# Reading a minibinder interface on riboflavin kinase

The surface covered by this binder is a largely hydrophobic patch on riboflavin kinase from Sulfolobales, formed by helical segments and edged with charged side chains. The binder is an 86-residue minibinder that meets it mainly through its first and third helices.

Target sequence: MIKLTDEGEKMLRECAESLVDLFAKNRIVKIKAKVTSGLGEGRIFVSLPYYMEAFNKFLGFQPYPGTLNAVIYDRISMENRLLLDLSRGILIPEHKEPNRVLGSVKAFPASINSVSPVAVVIPTRTTHPKSVVELLSPHKLREKLELEDGDEIEIEVYL

Starting binder: MRRYTPEEAEEALRERAFRFLVAHALYLDSRGDSPREVRRARRRFRREYRRLARTFREARAQGLVTPEQDRAYSRYLDAIAAELAQ

Modelled complex:
């Protein structure tokens, strides 16, 4: 086994992802969170043409150009959120443009309060607070679910 | 050694795997925290490793692990053991 810091961690993540895959089909984890409007740096610019096309290709829907953001306060939900770090998910590949690199995104199909389609989206290279969850959908979720800041939602994430 | 039905073995492995994966993720996330928090996360990580490894060995000894499960669990557990020996 290679003992380099980055290489060793990558191998362990790949082993973990393979183990999760054994029971990921139709496996659901729940994340409870509160809707927020005032958080998050390094967010995905959903309206960029590359991401709009890539999300449609890989997730099967054209997203509303924005995310619903929510903050986890519950310990069990935070543990479930951390499990996503070791889960494979759906990889939206990085994209190189002449003046920038649009980073890759890991996504998980989900539902919120029984509304679908939804995806949890996580930039693969991030220092964001993990307690902030970003949610993508063809629906404008605030309007569809009649949500205001501080409202609680239950996110069911498909691994 | 605990005796399992096939259904009990599958659920036990799944539950232990999820608990260990969370402990692994928490340990990785703790590396920027205080030494106290890192030690706490590492202790949980080691405990859940031992519990998963025991459940896996018991299920395998009873013939209740598919070849695919054997490969996936063994690869992960062996990789972790090598890291813990560092």
């Amino acid at each position: 086994m290679i003992k380099l810091t980055d290489e060793g961690e990558k191998m362990l993540r790949e082993c973990a992802e393979s183990l999760v895959d054994l029971f990921a089909k139709n496996r659901i984890v729940k994340i409870k969170a509160k809707v927020t409007s005032g958080l998050g740096e390094g967010r995905i610019f959903v309206s960029l043409p590359y991401y709009m096309e890539a999300f449609n290709k890989f997730l099967g829907f054209q997203p509303y150009p924005g995310t619903l953001n929510a903050v986890i306060y519950d310990r069990i939900s935070m543990e479930n959120r951390l499990l996503l770090d070791l889960s494979r998910g759906i990889l939206i590949p990085e994209h190189k443009e002449p003046n920038r690199v649009l980073g890759s995104v890991k996504a998980f199909p989900a539902s919120i309060n029984s509304v679908s389609p939804v995806a949890v989206v996580i930039p693969t290279r991030t220092t964001h607070p993990k307690s902030v969850v970003e949610l993508l959908s063809p629906h404008k979720l605030r309007e569809k679910l009649e949500l205001e800041d501080g409202d609680e939602i239950e996110i069911e994430v498909y691994l | 050694m605990r005796r399992y039905t096939p259904e009990e073995a599958e659920e036990a492995l799944r539950e232990r795997a999820f608990r260990f994966l969370v402990a692994h993720a928490l340990y990785l996330d703790s590396r920027g925290d205080s030494p106290r928090e890192v030690r706490r996360a590492r202790r949980r990580f080691r405990r859940e490793y031992r519990r998963l490894a025991r459940t896996f060995r018991e299920a395998r000894a009873q013939g209740l692990v598919t070849p695919e499960q054997d490969r996936a669990y063994s690869r992960y557990l062996d990789a972790i053991a090598a890291e813990l020996a560092q």

All structures and changes in binding described here come from computation, and none has been measured. Mutations are always in the binder. Each variant is built on, and compared with, the working design, meaning the best one so far.

## 1. R14E

With R14E, is binding to the target tightened or loosened?

Prediction: Tightened, by the look of it. In the binder's first helix, R14 rests against target F23 but lies close to the like charge of target R27. Glutamate keeps the F23 contact and forms a salt bridge with R27. Turning repulsion into attraction probably explains the gain, and R14E enters the working design.

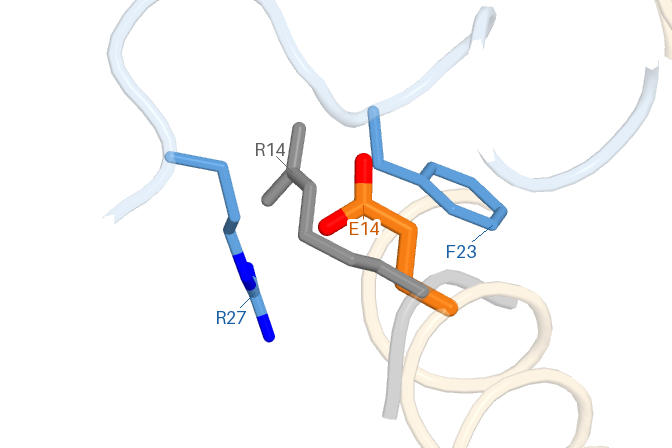
R14E beside target F23 and R27, with the old side chain gray, the new one orange and target residues blue. Dashes in these pictures mark polar contacts in a single prediction; only those that persist from model to model count as bonds in the text.

## 2. L28F and E83M

After L28F and E83M, does binding to the target go down?

Prediction: No, it goes up instead. In the first helix, L28 touches target E9, while the larger phenylalanine also reaches target L4 and L12. In the third, E83 lies against target L4, G8 and L12, whereas methionine meets I2 and L4. Both mutations plausibly suit this greasy area, though their contributions cannot be separated. Both are carried forward.

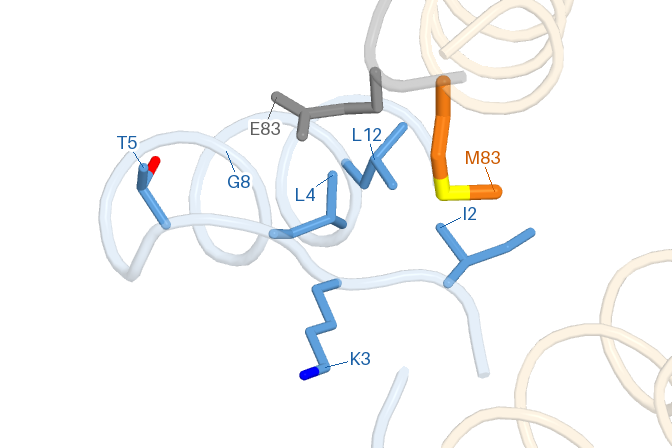
E83M with target I2, L4, G8 and L12.

## 3. F18D

Does the F18D variant enhance binding to the target?

Prediction: No, it reduces binding. F18, in the first helix, contacts target F23, R27 and L83. Aspartate makes a salt bridge with R27 but leaves F23 and L83. The new charge pair apparently cannot repay the lost nonpolar contact, so F18 stays.

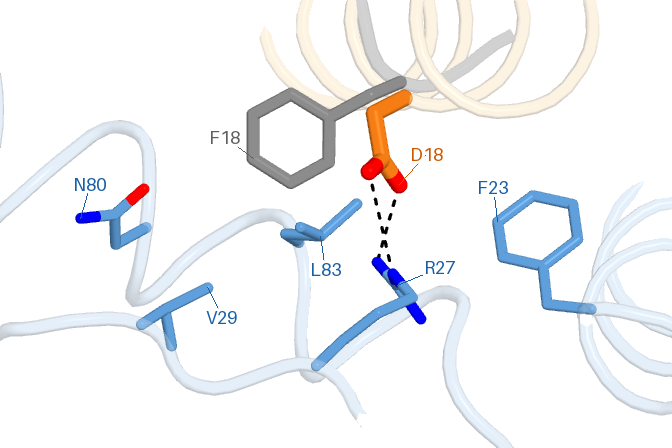
F18D among target F23, R27 and L83.

## 4. A25V

Should I prioritize A25V when choosing which binders to make?

Prediction: Yes, prioritize it; computed binding rises. A25, in the first helix, faces target L82 and L86. Valine keeps both and also reaches target D85, while binder L21 picks up target L86. Its extra methyl groups probably fill the space better, even though binder D29 now sits near the like charge of target D85. A25V joins the working design.

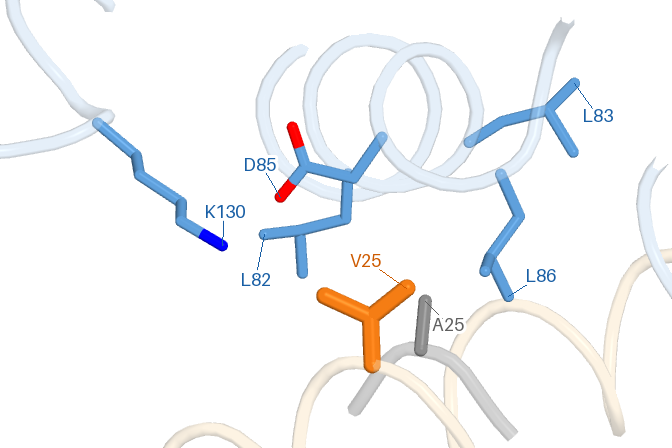
A25V with target L82, D85 and L86.

## 5. L21I and M83R

With L21I and M83R, is binding tightened or loosened?

Prediction: Seemingly neither. Binder L21 nestles among target A16, V20, L83 and L86, and isoleucine keeps these neighbors while adding F23. Arginine at binder position 83 gives up methionine's contact with target L4 and only grazes L12. The mutations may both be harmless or may cancel out. Neither is kept.

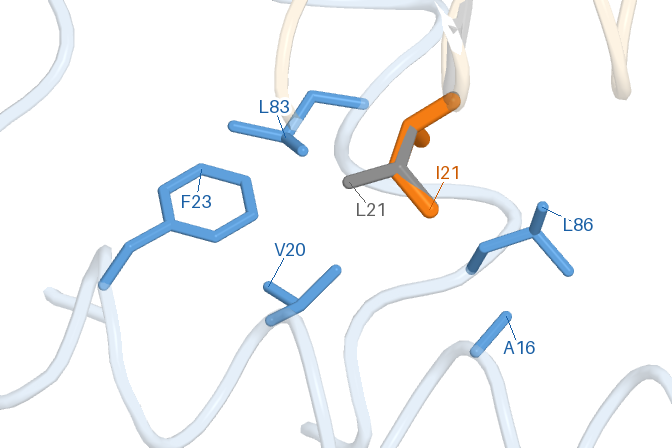
L21I among target A16, V20, F23, L83 and L86.

## 6. F18Y

Does binding drop after the F18Y mutation?

Prediction: No, it stays level. In the current working design, F18 lies against target E79 and L83. Tyrosine preserves those contacts and hydrogen-bonds to target N80, including its backbone. The new bonds may merely replace ones made with water. F18 remains.

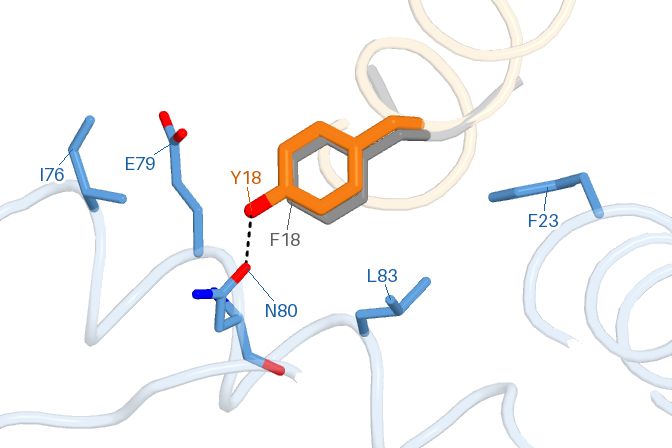
F18Y with target E79, N80 and L83.

## 7. F18Q and A79L

Do F18Q and A79L together enhance binding?

Prediction: No, binding is essentially unaltered. Glutamine at binder position 18 leaves target E79, stays against L83, and hydrogen-bonds to R27 and N80. In the third helix, A79 touches target M11, and leucine extends to L12 as well. Unlike aspartate, glutamine is uncharged and retains L83, which may be why this pair is tolerated. The working design is unchanged.

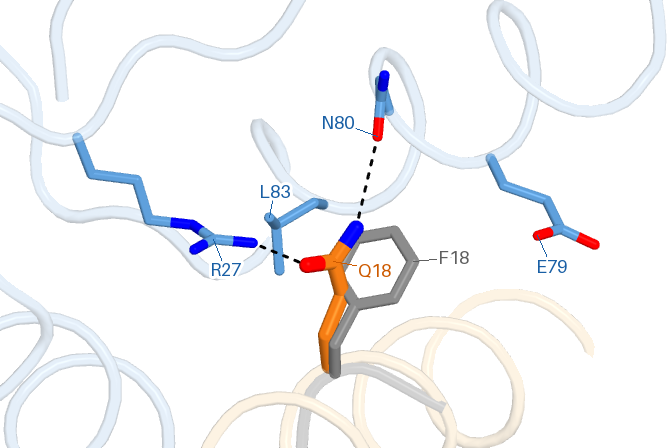
F18Q with target R27, E79, N80 and L83.

## 8. E14D and R42K

Should I prioritize the variant with E14D and R42K?

Prediction: There is no particular reason to; binding is about the same. The shorter aspartate still touches target F23 but loses the salt bridge with target R27. In the second helix, R42 only brushes target M1, whereas lysine contacts I2. Unless lysine is compensating, this suggests that removing the repulsion at binder position 14 matters more than making the bridge. Neither mutation is adopted.

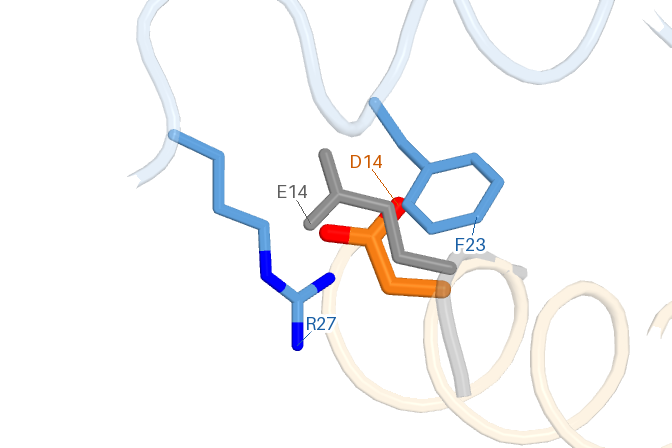
E14D beside target F23 and R27.

## 9. F18L

With F18L, is binding tightened or loosened?

Prediction: Neither, it appears. Leucine trades the contact with target E79 for one with F23 and holds on to L83. An aromatic ring thus seems dispensable here. Tyrosine, glutamine and leucine all touch target L83, while aspartate does not. The working design retains F18.

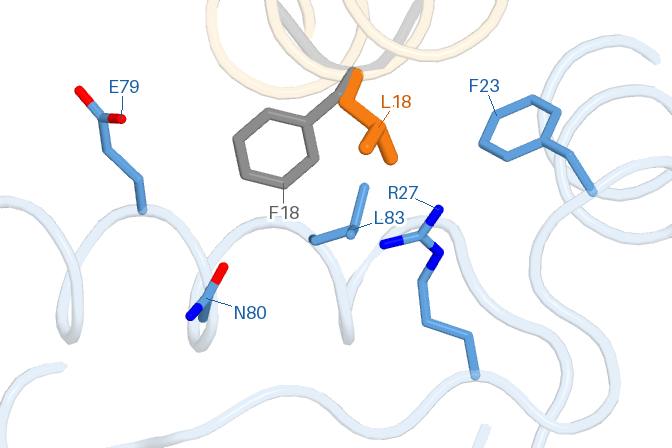
F18L with target F23, E79 and L83.

## 10. Y76G

Does binding go down after Y76G?

Prediction: Yes, it goes down sharply. Y76, in the third helix, spreads over target C15, A16 and L19. Glycine has no side chain and makes only faint contact with C15. The mutation probably leaves a gap in the interface, and glycine's flexibility may also weaken the helix. Y76 stays.

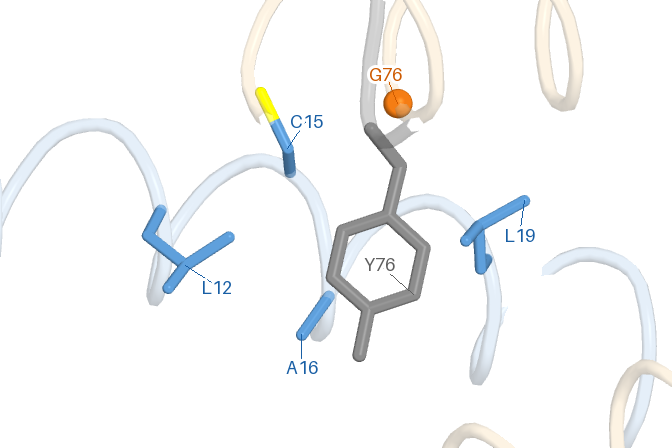
Y76G facing target C15, A16 and L19.

## 11. R31L

Does the R31L variant enhance binding?

Prediction: No, binding is much the same. R31, in the loop after the first helix, touches target I2 and forms a salt bridge with target E9. Leucine makes no lasting contact with the target. A charge pair at the rim may be worth little because water competes for both partners. R31L is not carried forward.

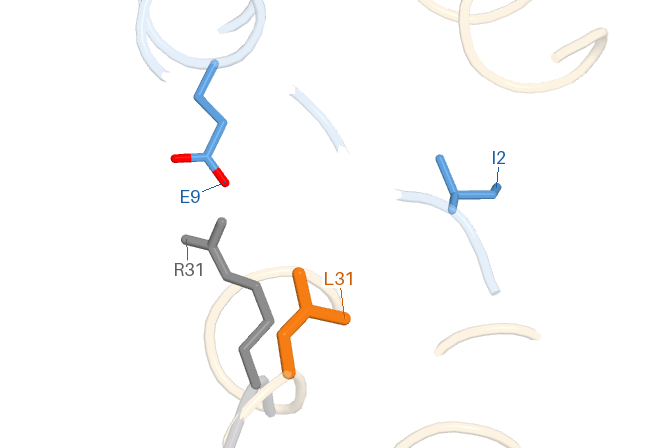
R31L near target I2 and E9.

## 12. R75Q

Does R75Q deserve priority among the binders to make?

Prediction: Not particularly; binding is unchanged. R75, in the third helix, leans against target C15, and glutamine does likewise. The contact seems to need no positive charge. The working design keeps R75.

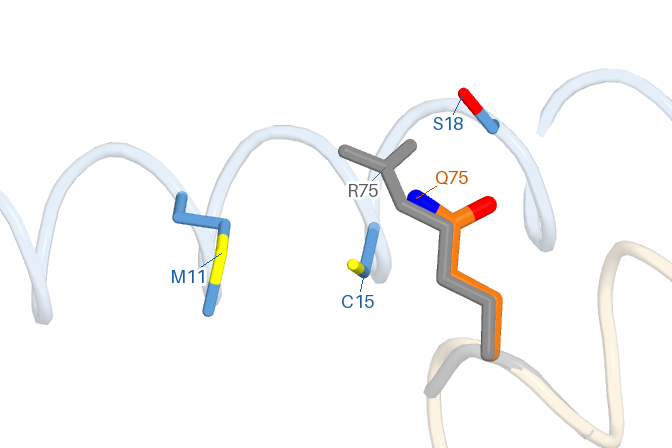
R75Q with target M11, C15 and S18.

## 13. L26V and Y27A

With L26V and Y27A, is binding tightened or loosened?

Prediction: Greatly loosened, by the look of it. In the first helix, L26 contacts target L82, while valine touches E79 instead. Binder Y27 meets target I2, while alanine scarcely reaches M1. Elsewhere, binder E14 loses its salt bridge with target R27, and binder L21 parts from target L83 and L86. Shrinking these side chains may unseat the helix, but neither mutation can be blamed alone. Both are dropped.

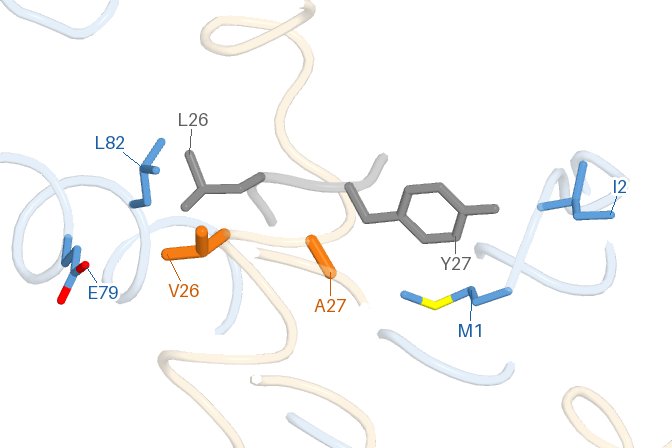
L26V and Y27A with target M1, I2, E79 and L82.

## 14. Q86E

After Q86E, does binding fall?

Prediction: No, it holds level. Q86, the binder's last residue, only skims target K3 and L4. Glutamate skims K3 without forming a salt bridge, so this end of the chain is probably too peripheral to matter much. Q86 remains.

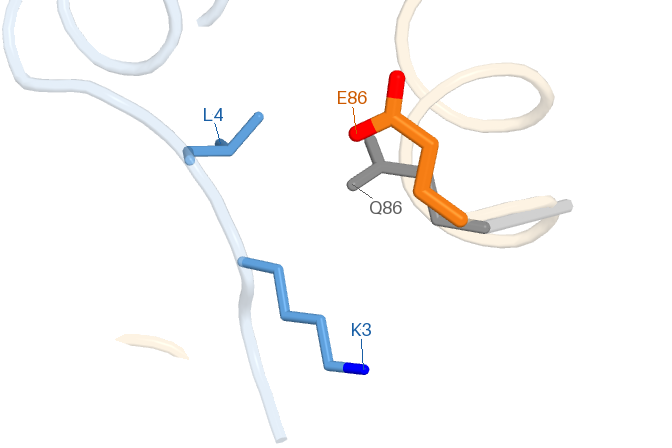
Q86E near target K3 and L4.

## 15. L21Y

Does the L21Y variant enhance binding?

Prediction: No, it reduces binding greatly. Of leucine's target neighbors, tyrosine keeps A16 and L86 but loses V20 and L83. Binder H24 and V25 also come away from target L86, and V25 from target D85. The isoleucine variant is tolerated, so the likely problem is a long ring with a polar tip in a site suited to compact aliphatic side chains. L21 stays.

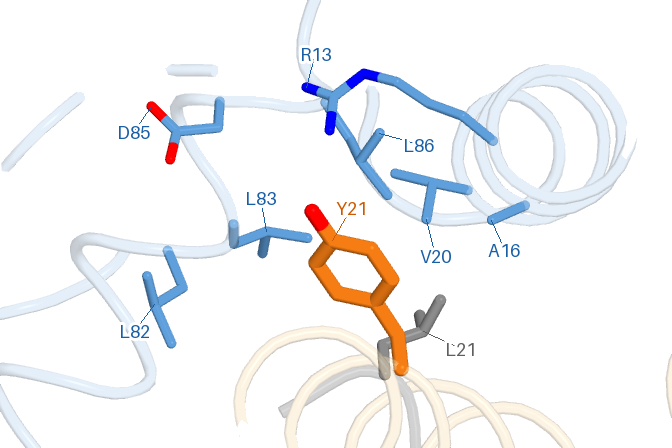
L21Y among target A16, V20, L83, D85 and L86.

## The final design

The best design overall carries R14E, A25V, L28F and E83M. Its modelled interface is confident, and its predicted binding is far better than that of the starting binder.

Final binder: MRRYTPEEAEEALEERAFRFLVAHVLYFDSRGDSPREVRRARRRFRREYRRLARTFREARAQGLVTPEQDRAYSRYLDAIAAMLAQ

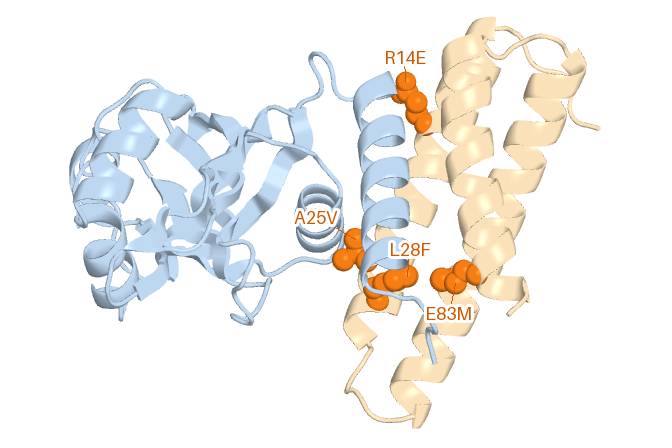
The final complex, with the target pale blue, the binder pale orange and side chains that differ from the start as orange spheres.

## What this target wants from a binder

The predictions favor well-fitted hydrophobic side chains on the binder's first and third helices. Position 21 suits a compact aliphatic residue against target A16, V20, L83 and L86, and position 25 prefers valine to alanine beside target L82 and L86. Position 76 appears to need a large side chain, such as tyrosine, over target C15, A16 and L19. Binder F28 and M83 are favored as a pair near the target's N-terminus, and binder L26 and Y27 are best retained together.

At binder position 14, the predictions favor an acidic residue facing target R27. Position 18 accepts varied uncharged side chains that reach target L83, while positions 31, 75 and 86 are indifferent to the mutations tried.

The choices to avoid, by these predictions, are arginine at binder position 14, aspartate at 18, tyrosine at 21, glycine at 76, and shrinking 26 and 27 together. A new hydrogen bond or salt bridge is not enough to expect tighter binding, especially if it costs hydrophobic contact.